The target was a bacterial fumarate lyase N-terminal domain-containing protein.

Target sequence: MIERYARPEMSAIWTEENKFNAWLEVEILACEAWAELGVIPKEDVVTMRKNASFDIGRILEIEQDTRHDVVAFTRAVSESLGEERKWVHYGLTSTDVVDTALSYLLKQANDILLKDIERFVDILKEKAKKSTNIPS

Starting minibinder: NKEQILRVIQRVMSELAALMAEEAELFAQLAAARGDHKLKWKKIQQIARVAEKMSEVLNKGTDQVKDIMNQ

Computed backbone of the complex, before any changes:
Amino acid sequence: MIERYARPEMSAIWTEENKFNAWLEVEILACEAWAELGVIPKEDVVTMRKNASFDIGRILEIEQDTRHDVVAFTRAVSESLGEERKWVHYGLTSTDVVDTALSYLLKQANDILLKDIERFVDILKEKAKKSTNIPS
Amino acid sequence: NKEQILRVIQRVMSELAALMAEEAELFAQLAAARGDHKLKWKKIQQIARVAEKMSEVLNKGTDQVKDIMNQ
């Protein structure tokens, strides 16, 4: 269903999978910040970044019980980990995760649009250079 | 020709202005959603569709200018 001129990378930003990827990145980045402060052992966070994962089907199953999307997500991620799972969501609220992930994804989309604007401006500049170099 | 390129620029600017107005309304609705995560995501998906249209407008305009320059 993609138009000839649509950018696949723009469409990919807004998938359900990438939403959860962004949520996970926020969770891991928060744990890494706690590790820099000495609160979370650095080796635990290294393990979390390497091994933390989710399955969307499993998230949806858990959400039937929790009736809360972020709680279901954090439980699903915790199922992919060993003892370090105790740090998942440490010091965060659900709103912290959702709002930060939204901002991150919006920045990615904005970067794509800025690149498209630059390309449009560049072709207009090239036309102006050709008109200036041709006597009229 | 210069007139053809100016028409492309005018169309691109007009279409982007309309899309930006639609996007601004969706962002206002997103801000009003507060703790409703499902509504926030729904609004973001709507913003994404507007962003896709904006990208299409820009890419089509760029290609049209390129085509005119090669005539």

All structures and outcomes below reflect how a prediction model saw the interface, and none was measured at the bench.

The first variant carried Ala48Glu in the binder's second helix, where alanine lay against the target's Trp14. The result was a predicted loss relative to the starting design, which remained the baseline. The variant could not be placed reliably on the target. A longer, charged side chain probably fitted poorly so close to the tryptophan ring.

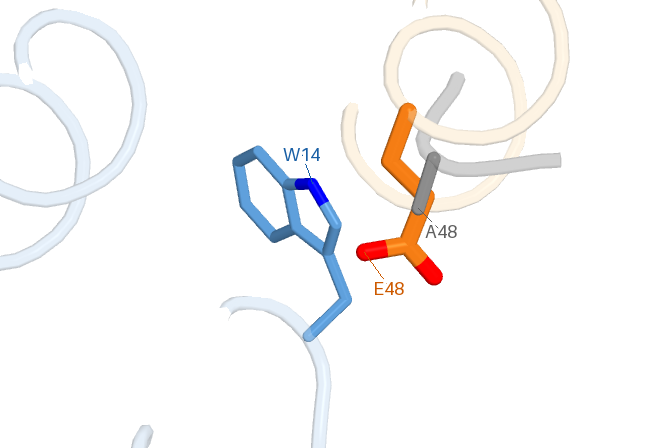
Ala48Glu beside the target's Trp14, with the old side chain in gray, the new one in orange and the target residue in blue. In every panel, a dashed line is a polar contact in that particular model; the text counts only contacts that most of the models share.

Val12Tyr, Lys40Trp, Ser55Val and Met69Trp were tried together. Val12 had touched the target's Phe120, Lys40 had paired with its Asp99 and touched its Leu102, and Ser55 had hydrogen-bonded to its Asp116. Met69 had rested among target residues Ile123, Glu126, Lys127 and Lys130. The set gave a predicted loss and left the binding position uncertain. Giving up polar contacts to the aspartates may have contributed, as may the added bulk.

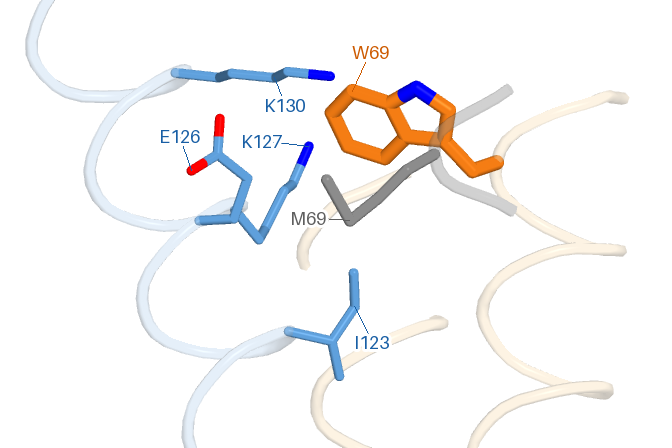
Met69Trp, overlaid on the baseline pose, with the target's Ile123, Glu126, Lys127 and Lys130.

The next variant combined Val12Ile, Ile44Glu, Glu52Ala and Leu58Tyr. Val12 and Leu58 had shared the target's Phe120, Ile44 had covered its Trp14, Leu102 and Leu106, and Glu52 had met its Met10 and Ser11. A predicted loss followed, with no dependable model of the complex. Placing glutamate 44 against a hydrophobic patch was a plausible cause, though it was not tested alone.

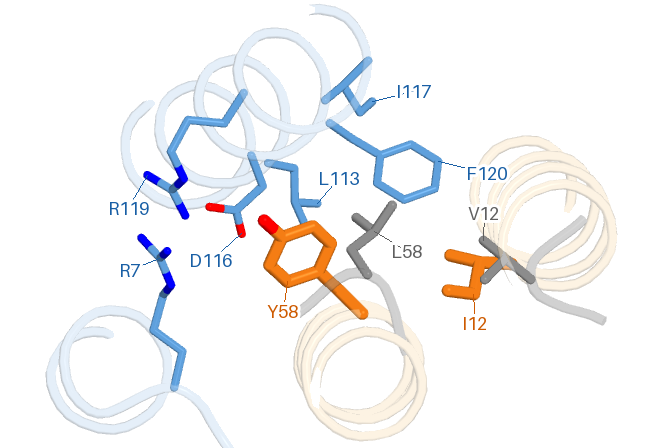
Leu58Tyr and Val12Ile near the target's Leu113, Asp116, Ile117 and Phe120.

Met13Phe changed a first-helix residue that only grazed the target's Phe120. The prediction was essentially unchanged, and the baseline was kept. The new ring found no lasting target contact, suggesting that this position contributed little to the interface.

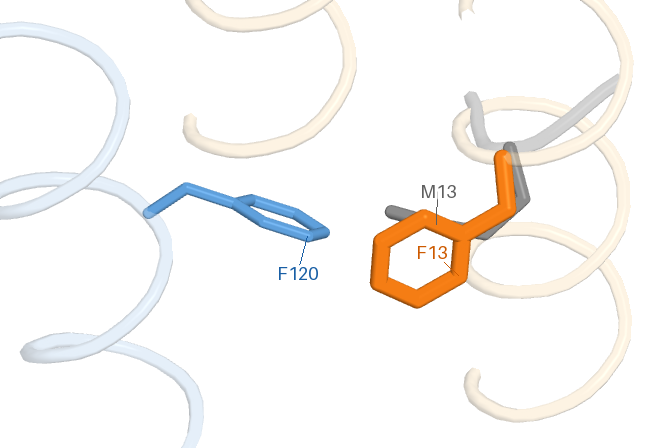
Met13Phe with the target's Phe120.

Ser55Lys replaced the serine that hydrogen-bonded to the target's Asp116. It came out as a predicted loss. Lysine might have been expected to pair with the aspartate, but the modelled placement was too uncertain to explain the result.

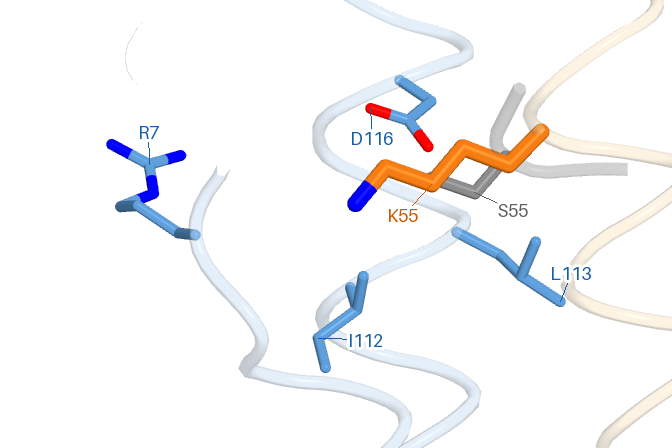
Ser55Lys with the target's Arg7, Ile112, Leu113 and Asp116.

Ala48Gly removed the methyl group that sat against the target's Trp14. This produced a large predicted gain and became the baseline. Gly48 itself hardly reached the tryptophan, but the binder's Gln45 now hydrogen-bonded to that residue's backbone. Binder Trp41 picked up the target's Thr15 and Glu16 while leaving its Leu102, and binder Thr62 eased off its Ile123. Glycine usually costs helix stability, but here the extra room probably let the neighbouring side chains settle around Trp14. That reading also fitted the loss with the larger glutamate.

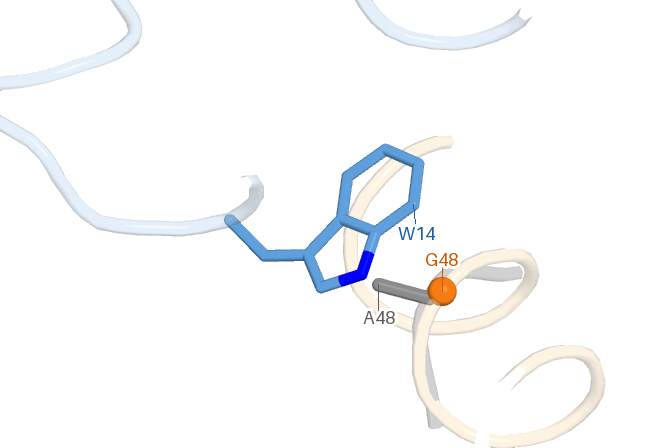
Ala48Gly with the target's Trp14.

Trp41Gln, Glu52Lys, Thr62Arg and Met69Tyr were made on the Gly48 baseline. Trp41 had spanned the target's Trp14, Thr15, Glu16, Lys19 and Leu105, and Glu52 had contacted its Met10 and Ser11. Thr62 had skimmed the target helix bearing Ile123, on which Met69 rested. The predicted loss was large, and no reliable arrangement emerged. Removing the broad surface of Trp41 was a likely contributor, although its effect could not be separated from the others.

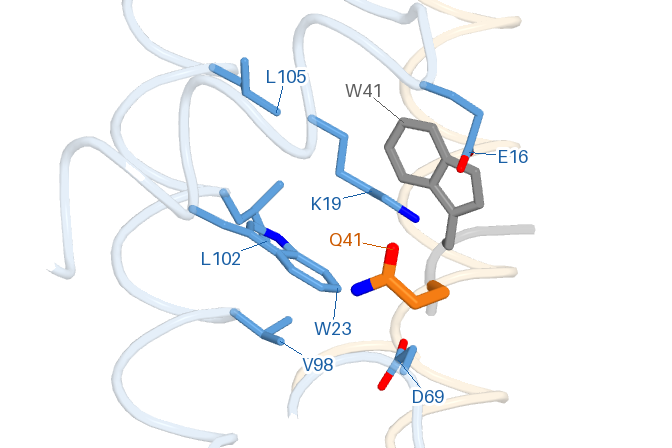
Trp41Gln among target residues including Glu16, Lys19, Leu102 and Leu105.

Ala51Lys lengthened a second-helix side chain that touched only the target's Met10. A predicted gain made this variant the baseline. Lys51 kept that contact, extended to the target's Ala109 and Leu113, and hydrogen-bonded to its Asn110, while binder Trp41 stopped packing against target Glu16. Lysine seemed to suit the site because its carbon chain could lie along nonpolar residues while its amine reached a polar partner.

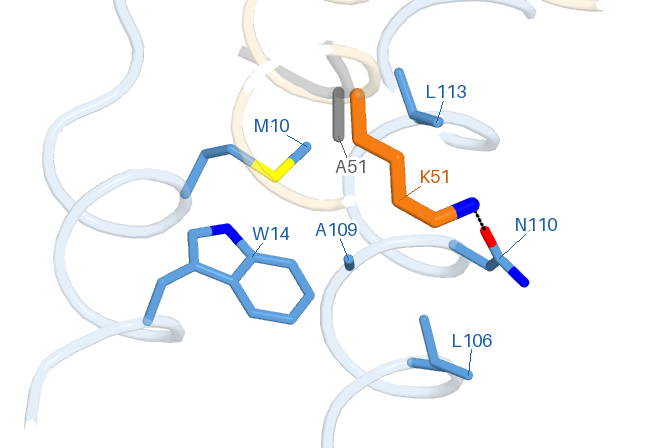
Ala51Lys with target residues including Met10, Ala109, Asn110 and Leu113.

Lys2Asp, Ile44Ala, Ser55Arg and Asn59Arg came next. Lys2 had lacked a steady partner, Ile44 had lain on the target's Trp14, Leu102 and Leu106, and Ser55 had bonded to its Asp116. Asn59 had hydrogen-bonded to the target's Arg7 and Tyr5 backbone. Together they brought a predicted gain, and all were carried into the baseline.

Asp2 formed a salt bridge with the target's Lys127, and both arginines paired with its Asp116. Arg55 also bridged to target Glu9 and lay against Ile112 and Leu113, though near the like charge of target Arg119. Ala44 retained only the target's Trp14, which binder Gln45 now also leaned on. Meanwhile, binder Lys51 lost target Leu113, and binder Glu52 lost target Ser11. The new charge pairs probably outweighed the lost contacts, but no single substitution could be credited. Given the earlier loss with Ser55Lys, positive charge at position 55 did not appear sufficient by itself.

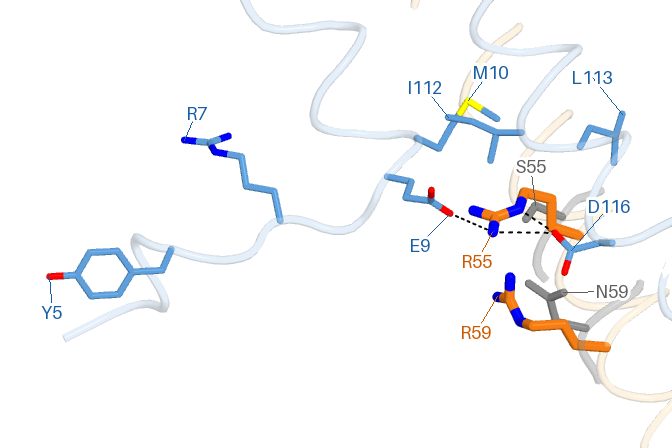
Ser55Arg and Asn59Arg with target residues including Glu9, Ile112, Leu113 and Asp116.

Another variant joined Ile5Ala, Val12Arg, Gln45Ser and Ile47Gln. Ile5 had touched the target's Lys127, Val12 its Phe120 and Gln45 its Trp14, while Ile47 only brushed its Leu106. This was a large predicted loss, without a trustworthy pose. Serine may have been too short to keep the backbone hydrogen bond of Gln45, and the other changes all reduced hydrophobic character.

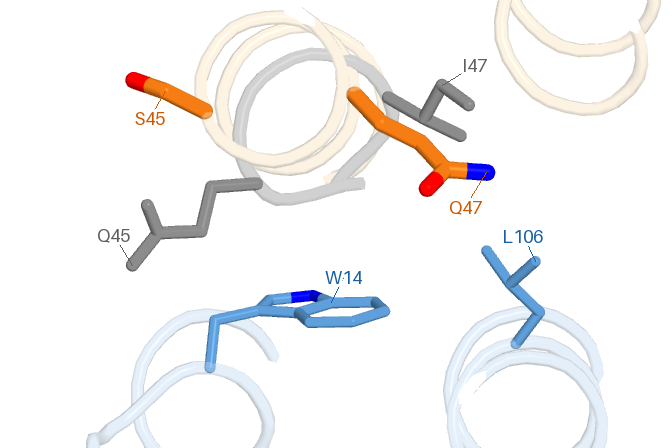
Ile47Gln and Gln45Ser, overlaid on the baseline pose, with the target's Trp14 and Leu106.

His37Ser shortened a residue that hydrogen-bonded to the target's Asp69 and also touched its Ser94 and Val98. The prediction held level, so histidine stayed. Serine preserved the hydrogen bond and the Val98 contact, which suggested that a small polar group could do much of the ring's work.

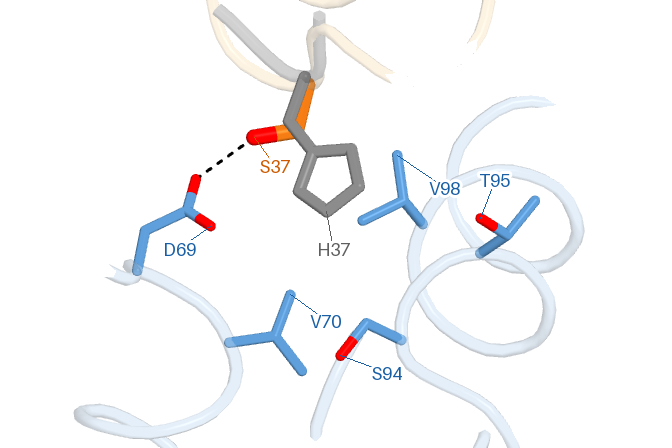
His37Ser with target residues including Asp69, Ser94 and Val98.

Lys51Arg exchanged the lysine that lay on the target's Ala109 and bonded to its Asn110. Although the charge was conserved, a large predicted loss resulted. Arginine gave up those contacts and hydrogen-bonded to the backbone of target Leu106 instead. The site apparently depended on the reach and shape of lysine, which the longer side chain with its flat guanidinium tip did not reproduce.

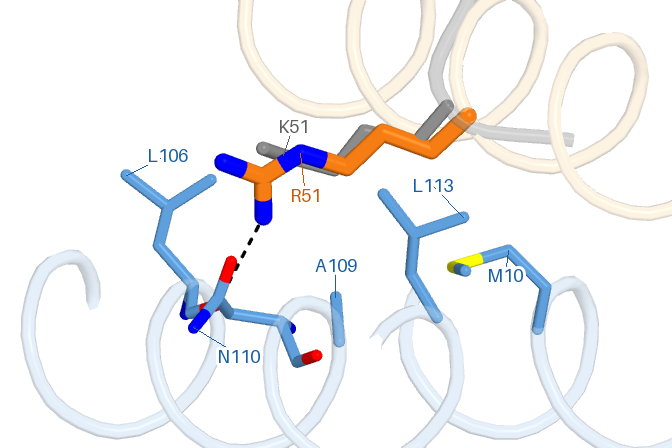
Lys51Arg with target residues including Leu106, Ala109 and Asn110.

Ala44Met, Gln45Phe, Leu58Tyr and Val65Arg enlarged side chains along the second helix. Ala44 and Gln45 had contacted the target's Trp14, Leu58 its Asp116, Ile117 and Phe120, and Val65 its Ile123 and Leu124. The variant showed a large predicted loss and could not be positioned with confidence. Crowding, removal of the Gln45 hydrogen bond and a charge on a nonpolar patch were all possible causes.

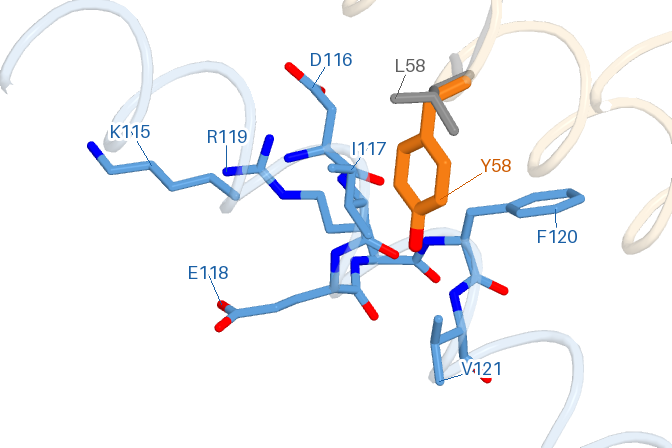
Leu58Tyr, overlaid on the baseline pose, with target residues including Asp116, Ile117 and Phe120.

Gly61Leu added a side chain where the binder made only glancing contact with the target's Phe120. The outcome was a predicted loss. Leucine engaged the ring no more than glycine had, and the contacts did not explain the decline.

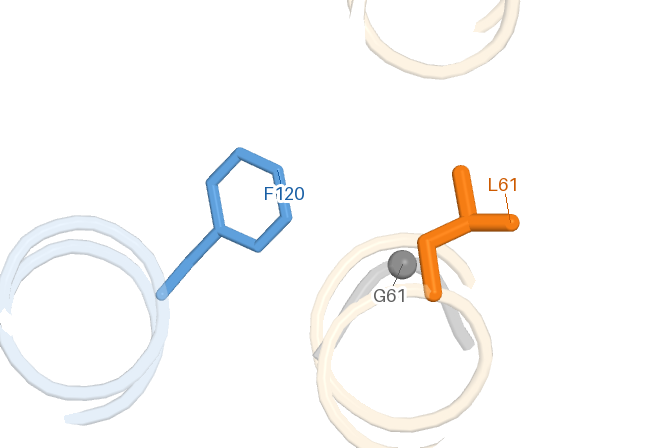
Gly61Leu with the target's Phe120.

Lys38Arg altered the binder's salt-bridge partner for target Glu63. Neither gain nor loss was predicted, and lysine was retained. Arginine held no persistent target contact, so the bridge was probably dispensable.

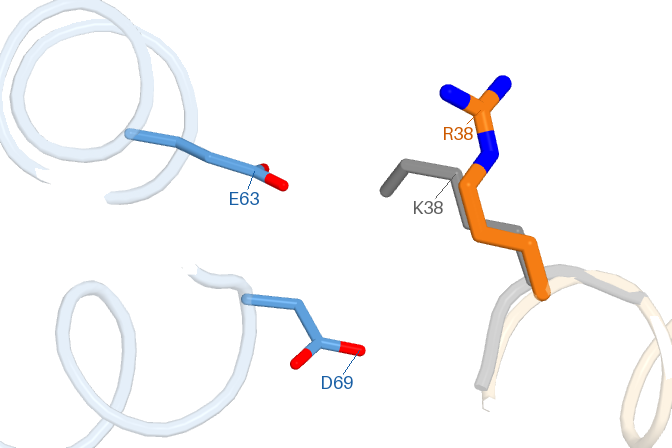
Lys38Arg with the target's Glu63 and Asp69.

Ile5Phe, His37Arg, Trp41Tyr and Lys66Asn were combined. Ile5 had met the target's Lys127, His37 its Asp69, Ser94 and Val98, and Lys66 its Ile123. Trp41 had touched the target's Trp14, Lys19, Leu102 and Leu105 and bonded to its Glu16. The combination led to a large predicted loss. Phe5 still touched Lys127 and Arg37 formed a salt bridge with Asp69, but Asn66 scarcely reached Ile123. Tyr41 bonded to the target backbone at Trp14 and Thr15 and no longer covered the leucines. Elsewhere, binder Gln45 lost its hydrogen bond, Lys38 its salt bridge and Val65 its contact with target Leu124. The new polar contacts, and added packing by binder Ile47 and Lys51, apparently did not compensate.

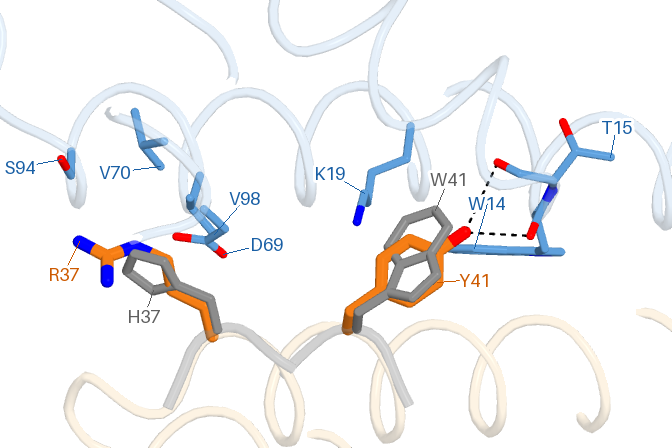
Trp41Tyr and His37Arg with target residues including Trp14, Thr15, Lys19 and Asp69.

Val12Tyr, Lys51Met, Glu52Val and Thr62Trp were also tried as a set. Val12 had contacted the target's Phe120, Lys51 its Ala109 and Asn110, Glu52 its Met10, and Thr62 its Ile123. Here too the predicted loss was large. Trp62 spread over the target's Arg119, Phe120 and Ile123, and Val52 kept Met10, but Tyr12 found no stable partner. Met51 touched the target's Met10 and Ala109 without bonding to Asn110, and binder residues Gln45, Arg55 and Val65 each lost a packing contact. The missing Asn110 bond echoed Lys51Arg and may have mattered, though this variant did not isolate it.

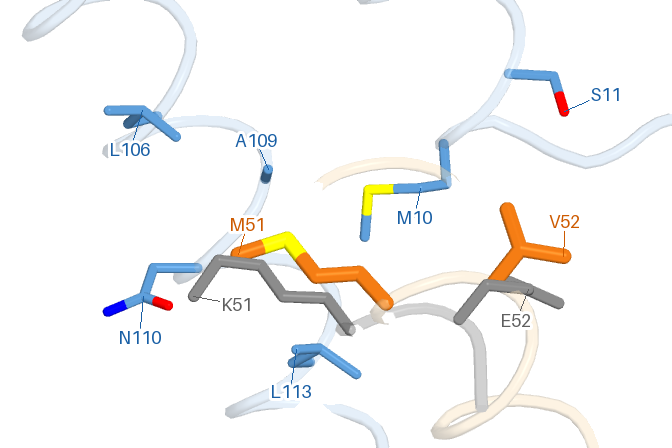
Lys51Met and Glu52Val with target residues including Met10, Ala109 and Asn110.

The best design overall carried Lys2Asp, Ile44Ala, Ala48Gly, Ala51Lys, Ser55Arg and Asn59Arg. It represented a large predicted gain over the start, and its interface was modelled with confidence.

Final sequence: NDEQILRVIQRVMSELAALMAEEAELFAQLAAARGDHKLKWKKAQQIGRVKEKMREVLRKGTDQVKDIMNQ

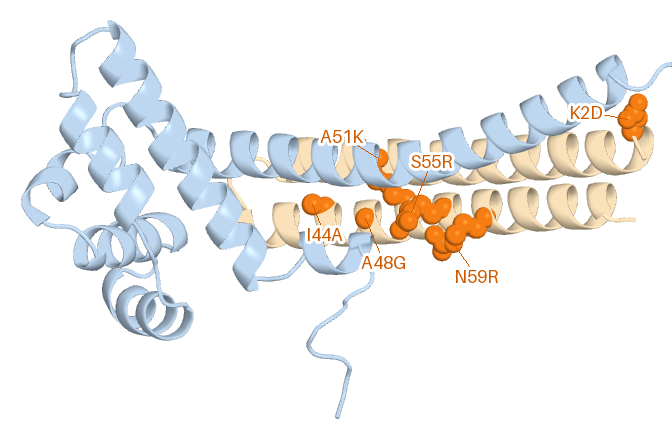
The whole final complex, with the target in pale blue, the binder in pale orange and the side chains that differ from the start as orange spheres.

Against this target, the predictions favored an interface carried mainly by the binder's second helix. The clearest preferences, each supported by single substitutions, were glycine at position 48, leaving room for the target's Trp14, and lysine at 51, reaching its Asn110. Evidence from combined substitutions was less direct. It favored tryptophan at 41 against the target's Trp14, Leu102 and Leu105, and glutamine at 45 to bond with the Trp14 backbone, with alanine accepted at 44. It also favored arginines at 55 and 59 facing target Asp116, aspartate at 2 facing target Lys127, and modest aliphatic side chains at 12, 58 and 65 along the target's Ile117, Phe120, Ile123 and Leu124.

Binder positions 13, 37 and 38 each tolerated the single substitution tried there. The predictions disfavored glutamate at 48, arginine at 51, lysine at 55 and leucine at 61, along with combinations that put charged or bulky aromatic residues in place of the binder's compact hydrophobic contacts.